The target is a nuclear transport factor 2 family protein from Nocardioides.

Target sequence: MAKSVAERHEIVERYLGLVASGTAAQIMELYAAEPTLEDPVGSAPRVGRAAVEEFYESIQDLETETTLREFHGSGDNAAAFAFDVVTKTGDLSVAVSAIEVMEFDDAGKITHMRAYWHADTDMTMS

Starting minibinder sequence: MRKITVKLNPDAPNPNKDSPMLRKMVDLLRDKPDELSDKDIEELTSLLYAYFDGVVDEIEVEEQ

Folding the sequences together gives this model.
Amino acid sequence: MAKSVAERHEIVERYLGLVASGTAAQIMELYAAEPTLEDPVGSAPRVGRAAVEEFYESIQDLETETTLREFHGSGDNAAAFAFDVVTKTGDLSVAVSAIEVMEFDDAGKITHMRAYWHADTDMTMS
Amino acid sequence: MRKITVKLNPDAPNPNKDSPMLRKMVDLLRDKPDELSDKDIEELTSLLYAYFDGVVDEIEVEEQ
Repeated sequence: MAKSVAERHEIVERYLGLVASGTAAQIMELYAAEPTLEDPVGSAPRVGRAAVEEFYESIQDLETETTLREFHGSGDNAAAFAFDVVTKTGDLSVAVSAIEVMEFDDAGKITHMRAYWHADTDMTMS
Repeated sequence: MRKITVKLNPDAPNPNKDSPMLRKMVDLLRDKPDELSDKDIEELTSLLYAYFDGVVDEIEVEEQ
């Protein structure tokens, strides 16, 4: 039984909260058995749970804040959403603004994640 | 005094590999390493690996 649009919205909110303050292991609980991740789209995709977990391990110790700006569910199993990630390190602040597309299986686990952003236009440092 | 060496992969399959923002972050490490705390270096390293996946081959910190 596919998850509703409202349920997918809640999953995305939980995902962003875990990106900000959770562990890679907690984030991986949201992922299916054979996921893929492209971040950003155009880079080499990560395929399988181990490769996807390595991505999240690289960010889990950062001090970040995430903001969901816009959410759209589509069809039975998809979502697209706009969000910001702000990382503060010492006197520096790095912000990335992105659109992310996720596909879910019927249990609500993420099967494919694609993040759309480009450092030339969507990343700022101050 | 410290020196920070950053090795980049010029053939990385990442569209951000030629970004001015990448250069700016790398230059903070290379040009003014003594103005950064150990925590700043650690966090900048993590950001480079996270946001420029496959682009950074190595970051090495040496005390001189």

All structures and effects described here are computed by a prediction model rather than measured, and real binding may differ.

Trial 1 makes N16V. The binder's Asn16 sits in a loop, resting against the target's Ala119 and hydrogen bonding to its backbone. The prediction is no real change in binding. Valine keeps no lasting contact, and the binder shifts, losing loop contacts with the target's Ser43 and Ala44 while gaining others at Ala119, Asp120 and Thr89. These may compensate for the lost hydrogen bond. The starting design remains the template, the best design so far, on which each trial builds.

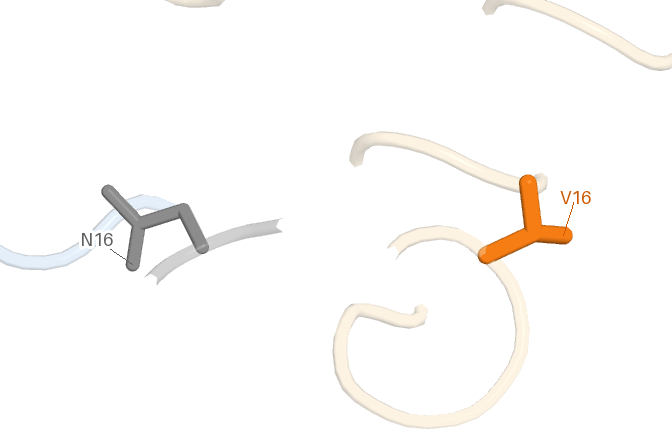
N16V, with the old binder laid onto the new pose and no target residue near enough to draw; close-ups show old side chains in gray, new ones in orange and target residues in blue. These views use one predicted model apiece and draw its polar contacts as dashes; the text follows the consensus of the predictions, so the two can differ.

Trial 2 makes N16Y/K24F/M25F/Y51W. Besides Asn16, this replaces Lys24 and Met25 in the binder's first helix, which together touch the target's Val94, Met123 and Met125, and Tyr51 in its second, which touches the target's Val96, Trp117 and Met123. The set is expected to lower affinity sharply. No reliable binding arrangement emerges. Four larger aromatic side chains may overcrowd the interface, but none can be blamed individually.

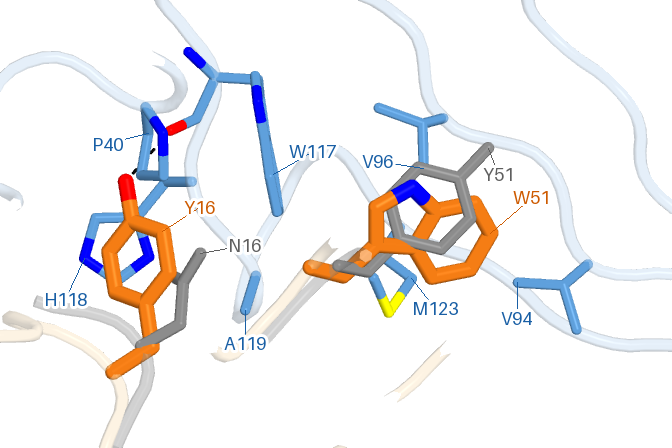
Y51W and N16Y, with the target's Pro40, Val94, Val96, Trp117, His118, Ala119 and Met123.

Trial 3 makes S19F, replacing a binder loop serine that hydrogen bonds to the target's Asp120. With this mutation, the binder is predicted to bind far less strongly. The model cannot place it with confidence, perhaps because a large nonpolar ring fits poorly in a small site beside a carboxylate.

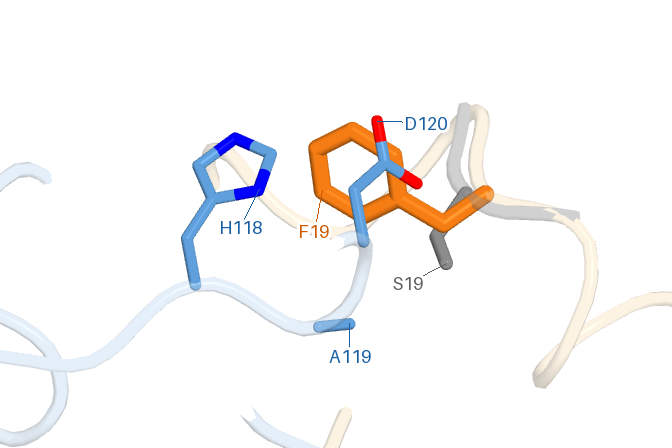
S19F, with the target's His118, Ala119 and Asp120.

Trial 4 makes K24E/M25W. The binder's Lys24 lies against the target's Met125, and its Met25 against Val94, Met123 and Met125. The template is predicted to remain the better binder. Both new residues keep those partners, but the binder's Ser19 loses its hydrogen bond, and its Leu28 and Leu44 leave the target's Met125 and Leu92. A rigid tryptophan may displace its neighbors where flexible methionine fits, though the charge reversal could also matter.

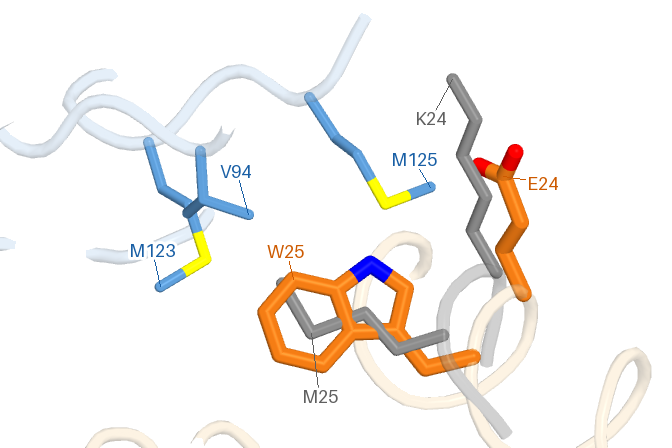
M25W and K24E, with the target's Val94, Met123 and Met125.

Trial 5 makes S19P, again replacing the binder serine that bonds to the target's Asp120. The modelled interface is worse than the template's. Proline touches the target's Ala119 instead. It has no hydrogen to donate and restricts the backbone, and either property could disturb this loop.

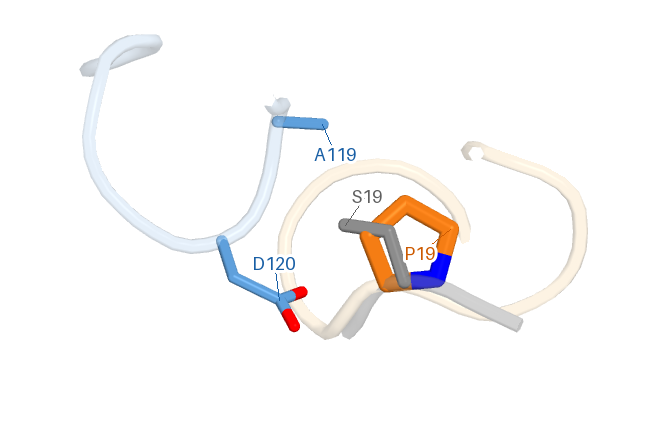
S19P, with the target's Ala119 and Asp120.

Trial 6 makes E43D in the binder's second helix. Glu43 touches the target's Leu62 and Thr89, hydrogen bonds to Thr89, and lies near the negatively charged Glu63. The mutation strengthens predicted binding. Aspartate, one carbon shorter, keeps the contacts and the bond but no longer approaches Glu63, which probably relieves repulsion. The binder's Ser46 also gains a hydrogen bond to the backbone of the target's Ser58. This design becomes the template.

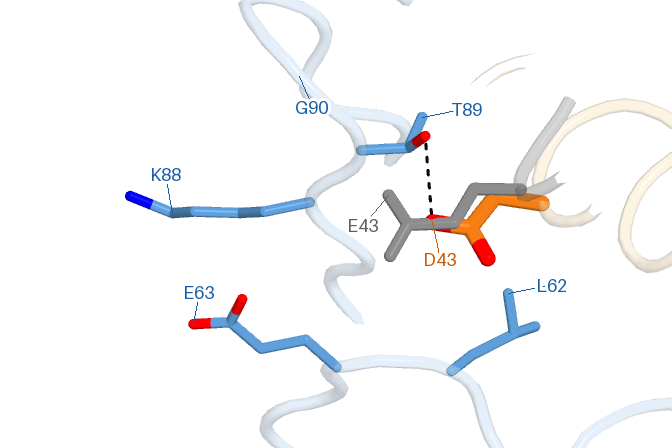
E43D, with the target's Leu62, Glu63, Lys88, Thr89 and Gly90.

Trial 7 makes P13A/N14Y in the binder's loop. Pro13 forms a backbone-to-backbone hydrogen bond with the target's Ala44, and Asn14 touches the target's Ser43. The prediction is a much worse binder. Alanine loses touch with the target, while tyrosine reaches both Pro40 and Ser43. The binder's Pro15 and Asn16 lose the target's Pro40 and Trp117, suggesting that added flexibility, added bulk or both reshape the loop.

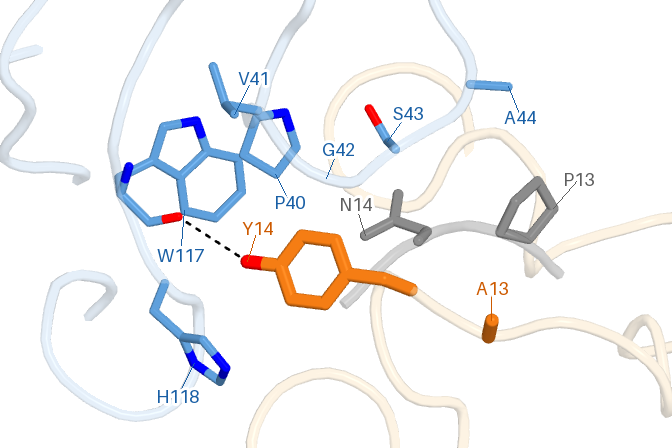
N14Y and P13A, with the target's Pro40 through Ala44, Trp117 and His118.

Trial 8 makes D40Q/Y51R in the binder's second helix. Asp40 hydrogen bonds to the backbone of the target's Gly90, and Tyr51 lies against the target's Val96, Trp117 and Met123. The pair is expected to raise affinity. Glutamine touches the target's Thr89 and Gly90, and hydrogen bonds to Asp91 and the Thr89 backbone. A neutral amide plausibly suits this acidic neighborhood better than a carboxylate. Arginine loses Val96 but keeps Trp117 and Met123, against which its long chain can lie. The credit cannot be divided, and both mutations join the template.

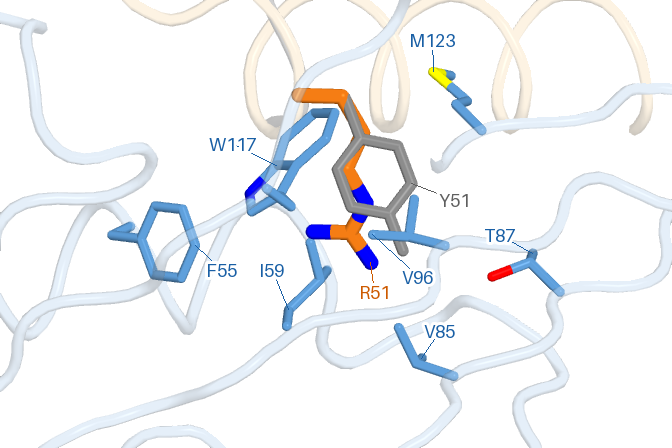
Y51R, with the target's Phe55, Ile59, Val85, Thr87, Val96, Trp117 and Met123.

Trial 9 makes N16G/S19D/K24E/A50N. The binder's Asn16, Ser19 and Lys24 hydrogen bond to the target's Ala119, Asp120 and Met125 respectively, while its Ala50 only grazes the target around Phe55. So mutated, the binder is predicted to bind much less strongly. Asn50 gains hydrogen bonds to the target's Ser58 and Phe55 backbone, but the other three bonds vanish, along with several loop contacts. Asp19 also places a negative charge beside the target's Asp120, a likely contributor.

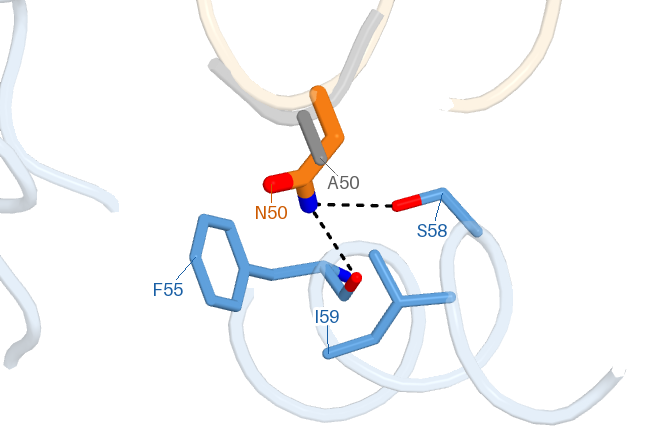
A50N, with the target's Phe55, Ser58 and Ile59.

Trial 10 makes P15Q/K24V/L28E/F52D. The binder's Pro15 rests on the target's Pro40, Gly42 and Ser43, Lys24 on Met125, and Phe52 on Ala119 and Met123, while Leu28 just brushes Leu92 and Met125. The template is predicted to be the better binder by far. The variant has no dependable modelled placement. Putting two carboxylates against nonpolar surface may be costly, as may losing the proline's rigidity.

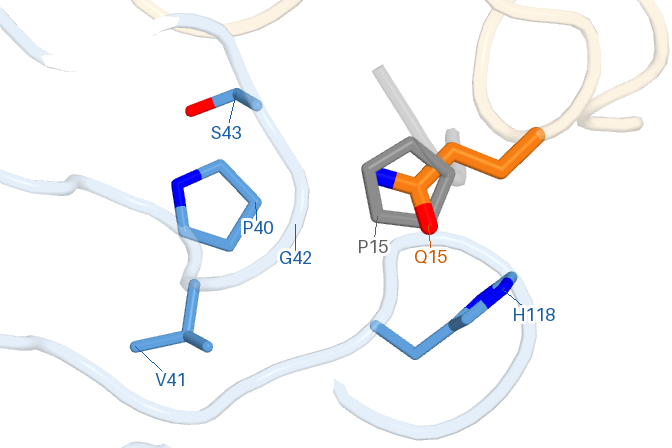
P15Q, with the target's Pro40 through Ser43 and His118.

Trial 11 makes R51P, replacing the binder arginine that lies against the target's Trp117 and Met123. The computed interface is poorer than the template's. Proline touches the same two residues, so the contacts do not explain the decline. It may strain the end of the helix or fill the site less well.

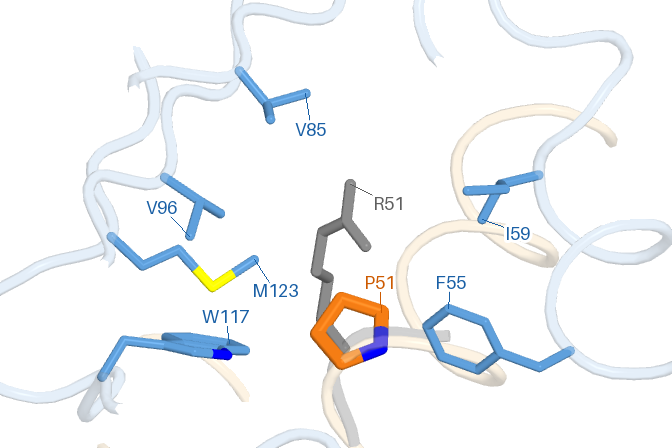
R51P, with the target's Phe55, Ile59, Val85, Val96, Trp117 and Met123.

Trial 12 makes I4V in the binder's first strand, where isoleucine has no lasting contact with the target. The mutation leaves predicted binding essentially unchanged. Valine makes no contact either, and trimming one carbon away from the interface probably matters little. The template keeps Ile4.

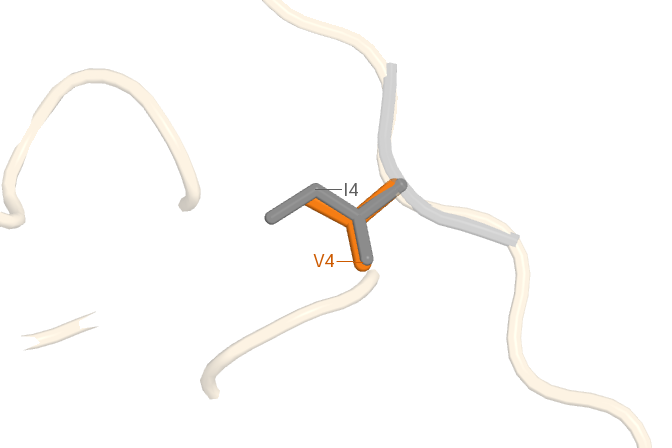
I4V, with no target residue near enough to draw.

Trial 13 makes D43G/L47M. The binder's Asp43 touches the target's Leu62 and hydrogen bonds to Thr89, while its Leu47 sits among the target's Leu62, Thr87 and Val94. The prediction is a worse binder. Glycine hardly reaches the target, methionine trades Leu62 for Thr89, and the binder's Gln40 loses its bond to the Thr89 backbone. Poorer coverage of Leu62 and glycine's tendency to loosen helices are plausible causes.

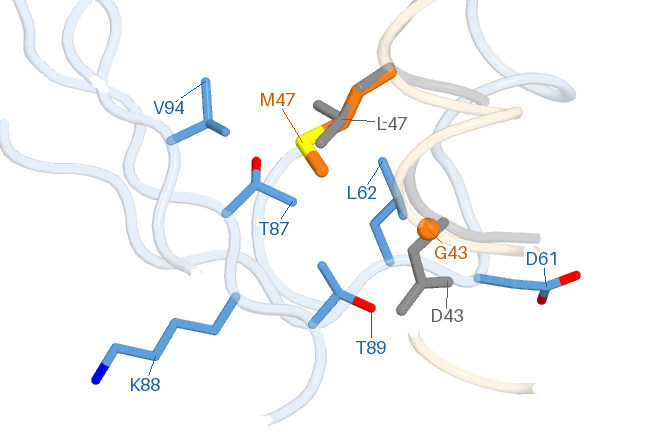
L47M and D43G, with the target's Asp61, Leu62, Thr87, Lys88, Thr89 and Val94.

Trial 14 makes S46T. The binder's Ser46 touches the target's Leu62 and hydrogen bonds to the Ser58 backbone. This mutation is expected to leave affinity about the same. Threonine gives up that bond but touches the target's Ile59 as well as Leu62, so its extra methyl group may repay the loss. The template keeps Ser46.

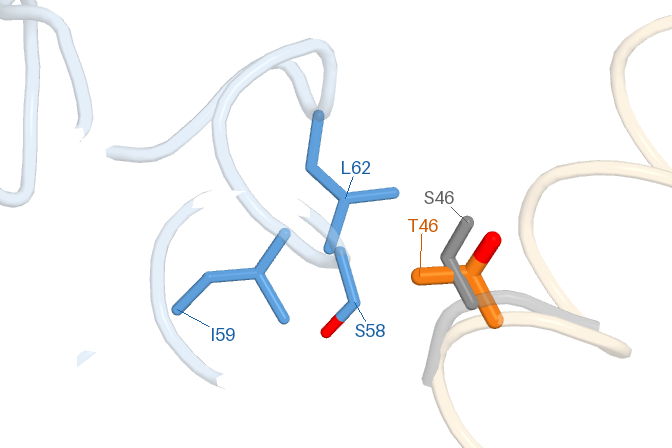
S46T, with the target's Ser58, Ile59 and Leu62.

Trial 15 makes D43E/R51V. The binder's Asp43 meets the target's Leu62 and Thr89, and its Arg51 meets Trp117 and Met123. With these mutations, it is predicted to bind far less strongly. Both new residues keep those partners, but glutamate again approaches the target's Glu63, and the binder's first helix loses contacts with Thr124 and Met125. Renewed repulsion would agree with trial 6, and valine may be too short to fill its site.

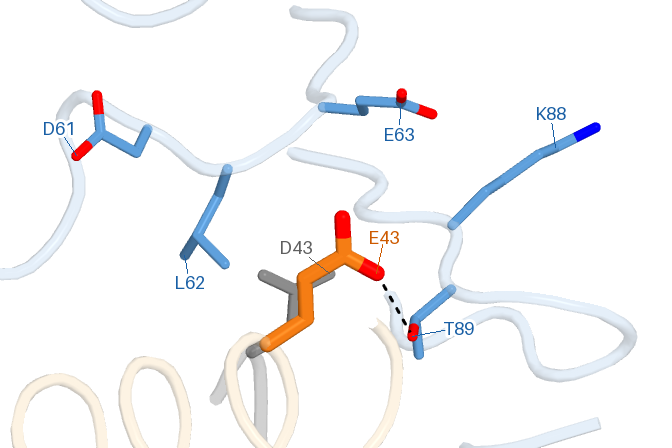
D43E, with the target's Asp61, Leu62, Glu63, Lys88 and Thr89.

Trial 16 makes M25Y/A50H. The binder's Met25 lies against the target's Met123 and Met125, and its Ala50 sits loosely near Phe55, Ser58 and Ile59. The variant is predicted to roughly match the template, which stays in place. Tyrosine exchanges Met123 for Val94. Histidine touches Phe55 and Ile59 and hydrogen bonds to Ser58 and the Phe55 backbone. Losses elsewhere, at the target's Asp61, Trp117 and Thr124, may cancel these gains.

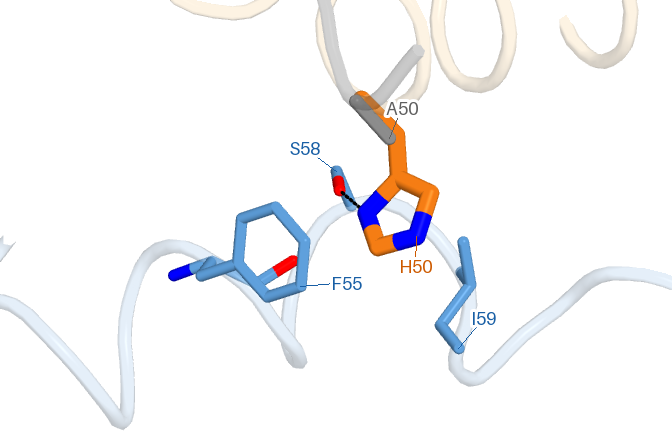
A50H, with the target's Phe55, Ser58 and Ile59.

Trial 17 makes N16F/A50I. The binder's Asn16 touches the target's Trp117 and bonds to the Ala119 backbone, while its Ala50 skims the helix carrying Phe55. The modelled interface falls below the template's. Phenylalanine spreads across the target's Pro40, Trp117, His118 and Ala119, and isoleucine meets Phe55 and Ile59. However, the binder's Pro13, Asn14 and Ser19 all lose interactions, suggesting that the added bulk pushes the loop out of place.

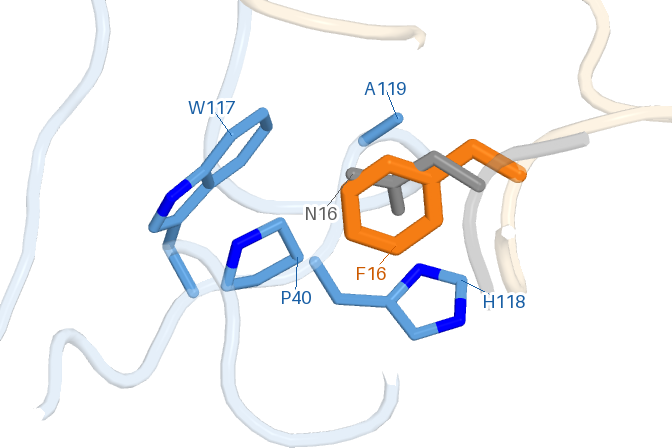
N16F, with the target's Pro40, Trp117, His118 and Ala119.

Trial 18 makes I4V/P20K/S46T/D53P. The binder's Ile4 is away from the interface, Pro20 grazes the target's Asp120, Ser46 meets the target's Ser58 and Leu62, and Asp53 forms a salt bridge with the target's Arg46. The set strengthens predicted binding. The binder's Lys20 and Met21 now hydrogen bond through their backbones to Asp120, while its Ser19 and Pro13 lose their bonds. Unlike proline, lysine has a backbone NH to offer a carboxylate. Thr46 adds the target's Ile59, and Pro53 trades the salt bridge for contact with the target's Pro40. Since I4V and S46T were each neutral alone, the gain probably involves P20K, D53P or both. All four are kept.

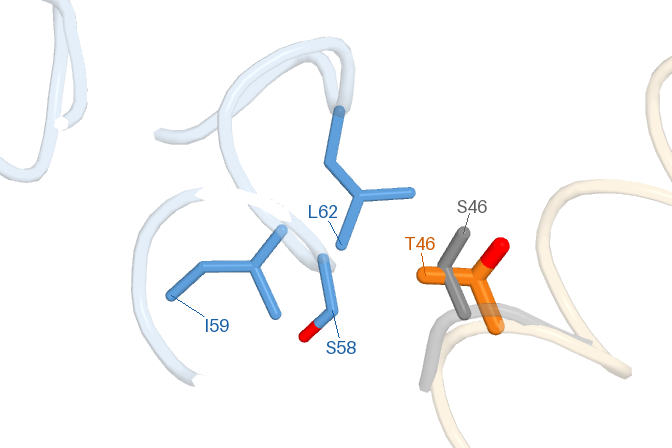
S46T, with the target's Ser58, Ile59 and Leu62.

The best design overall is therefore I4V/P20K/D40Q/E43D/S46T/Y51R/D53P. It is predicted to bind far better than the starting design, with a confidently modelled interface.

Final sequence: MRKVTVKLNPDAPNPNKDSKMLRKMVDLLRDKPDELSDKQIEDLTTLLYARFPGVVDEIEVEEQ

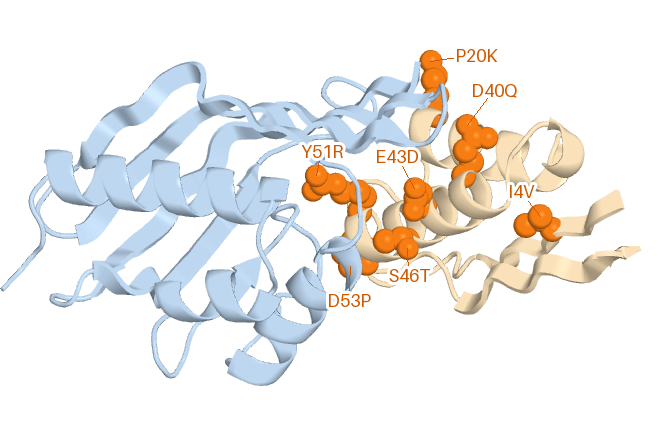
The whole final complex, with the target in pale blue, the binder in pale orange and side chains that differ from the start as orange spheres.

The predictions favor a binder that covers this target's nonpolar patches and respects the acidic residues around them. In the binder's first helix, Met21, Lys24, Met25 and Leu28 lay flexible side chains across the target's Met123 to Met125. In the second, Leu47 covers the target's Leu62, Thr87 and Val94, and serine or threonine serves at position 46. Just beyond that helix, Phe52 covers the target's Ala119 and Met123. Binder position 51 seems to prefer a long side chain: in the final model, arginine lies against the target's Val96, Trp117 and Met123 and forms a salt bridge with Asp39.

Among the polar positions, the clearest preference is for aspartate at binder position 43, which reaches the target's Thr89 while staying clear of Glu63. The best design also offers a neutral amide at position 40 to the target's Asp91, and backbone hydrogen bonds from positions 20 and 21 to the target's Asp120, although these features were never tested alone.

The predictions disfavor phenylalanine or proline at binder position 19 and proline at 51. Less certainly, they argue against aromatic bulk at loop positions 14 and 16, and against carboxylates facing the target's Glu63, Asp120 or nonpolar surface. A new contact appears to help only when the rest of the binder stays well seated.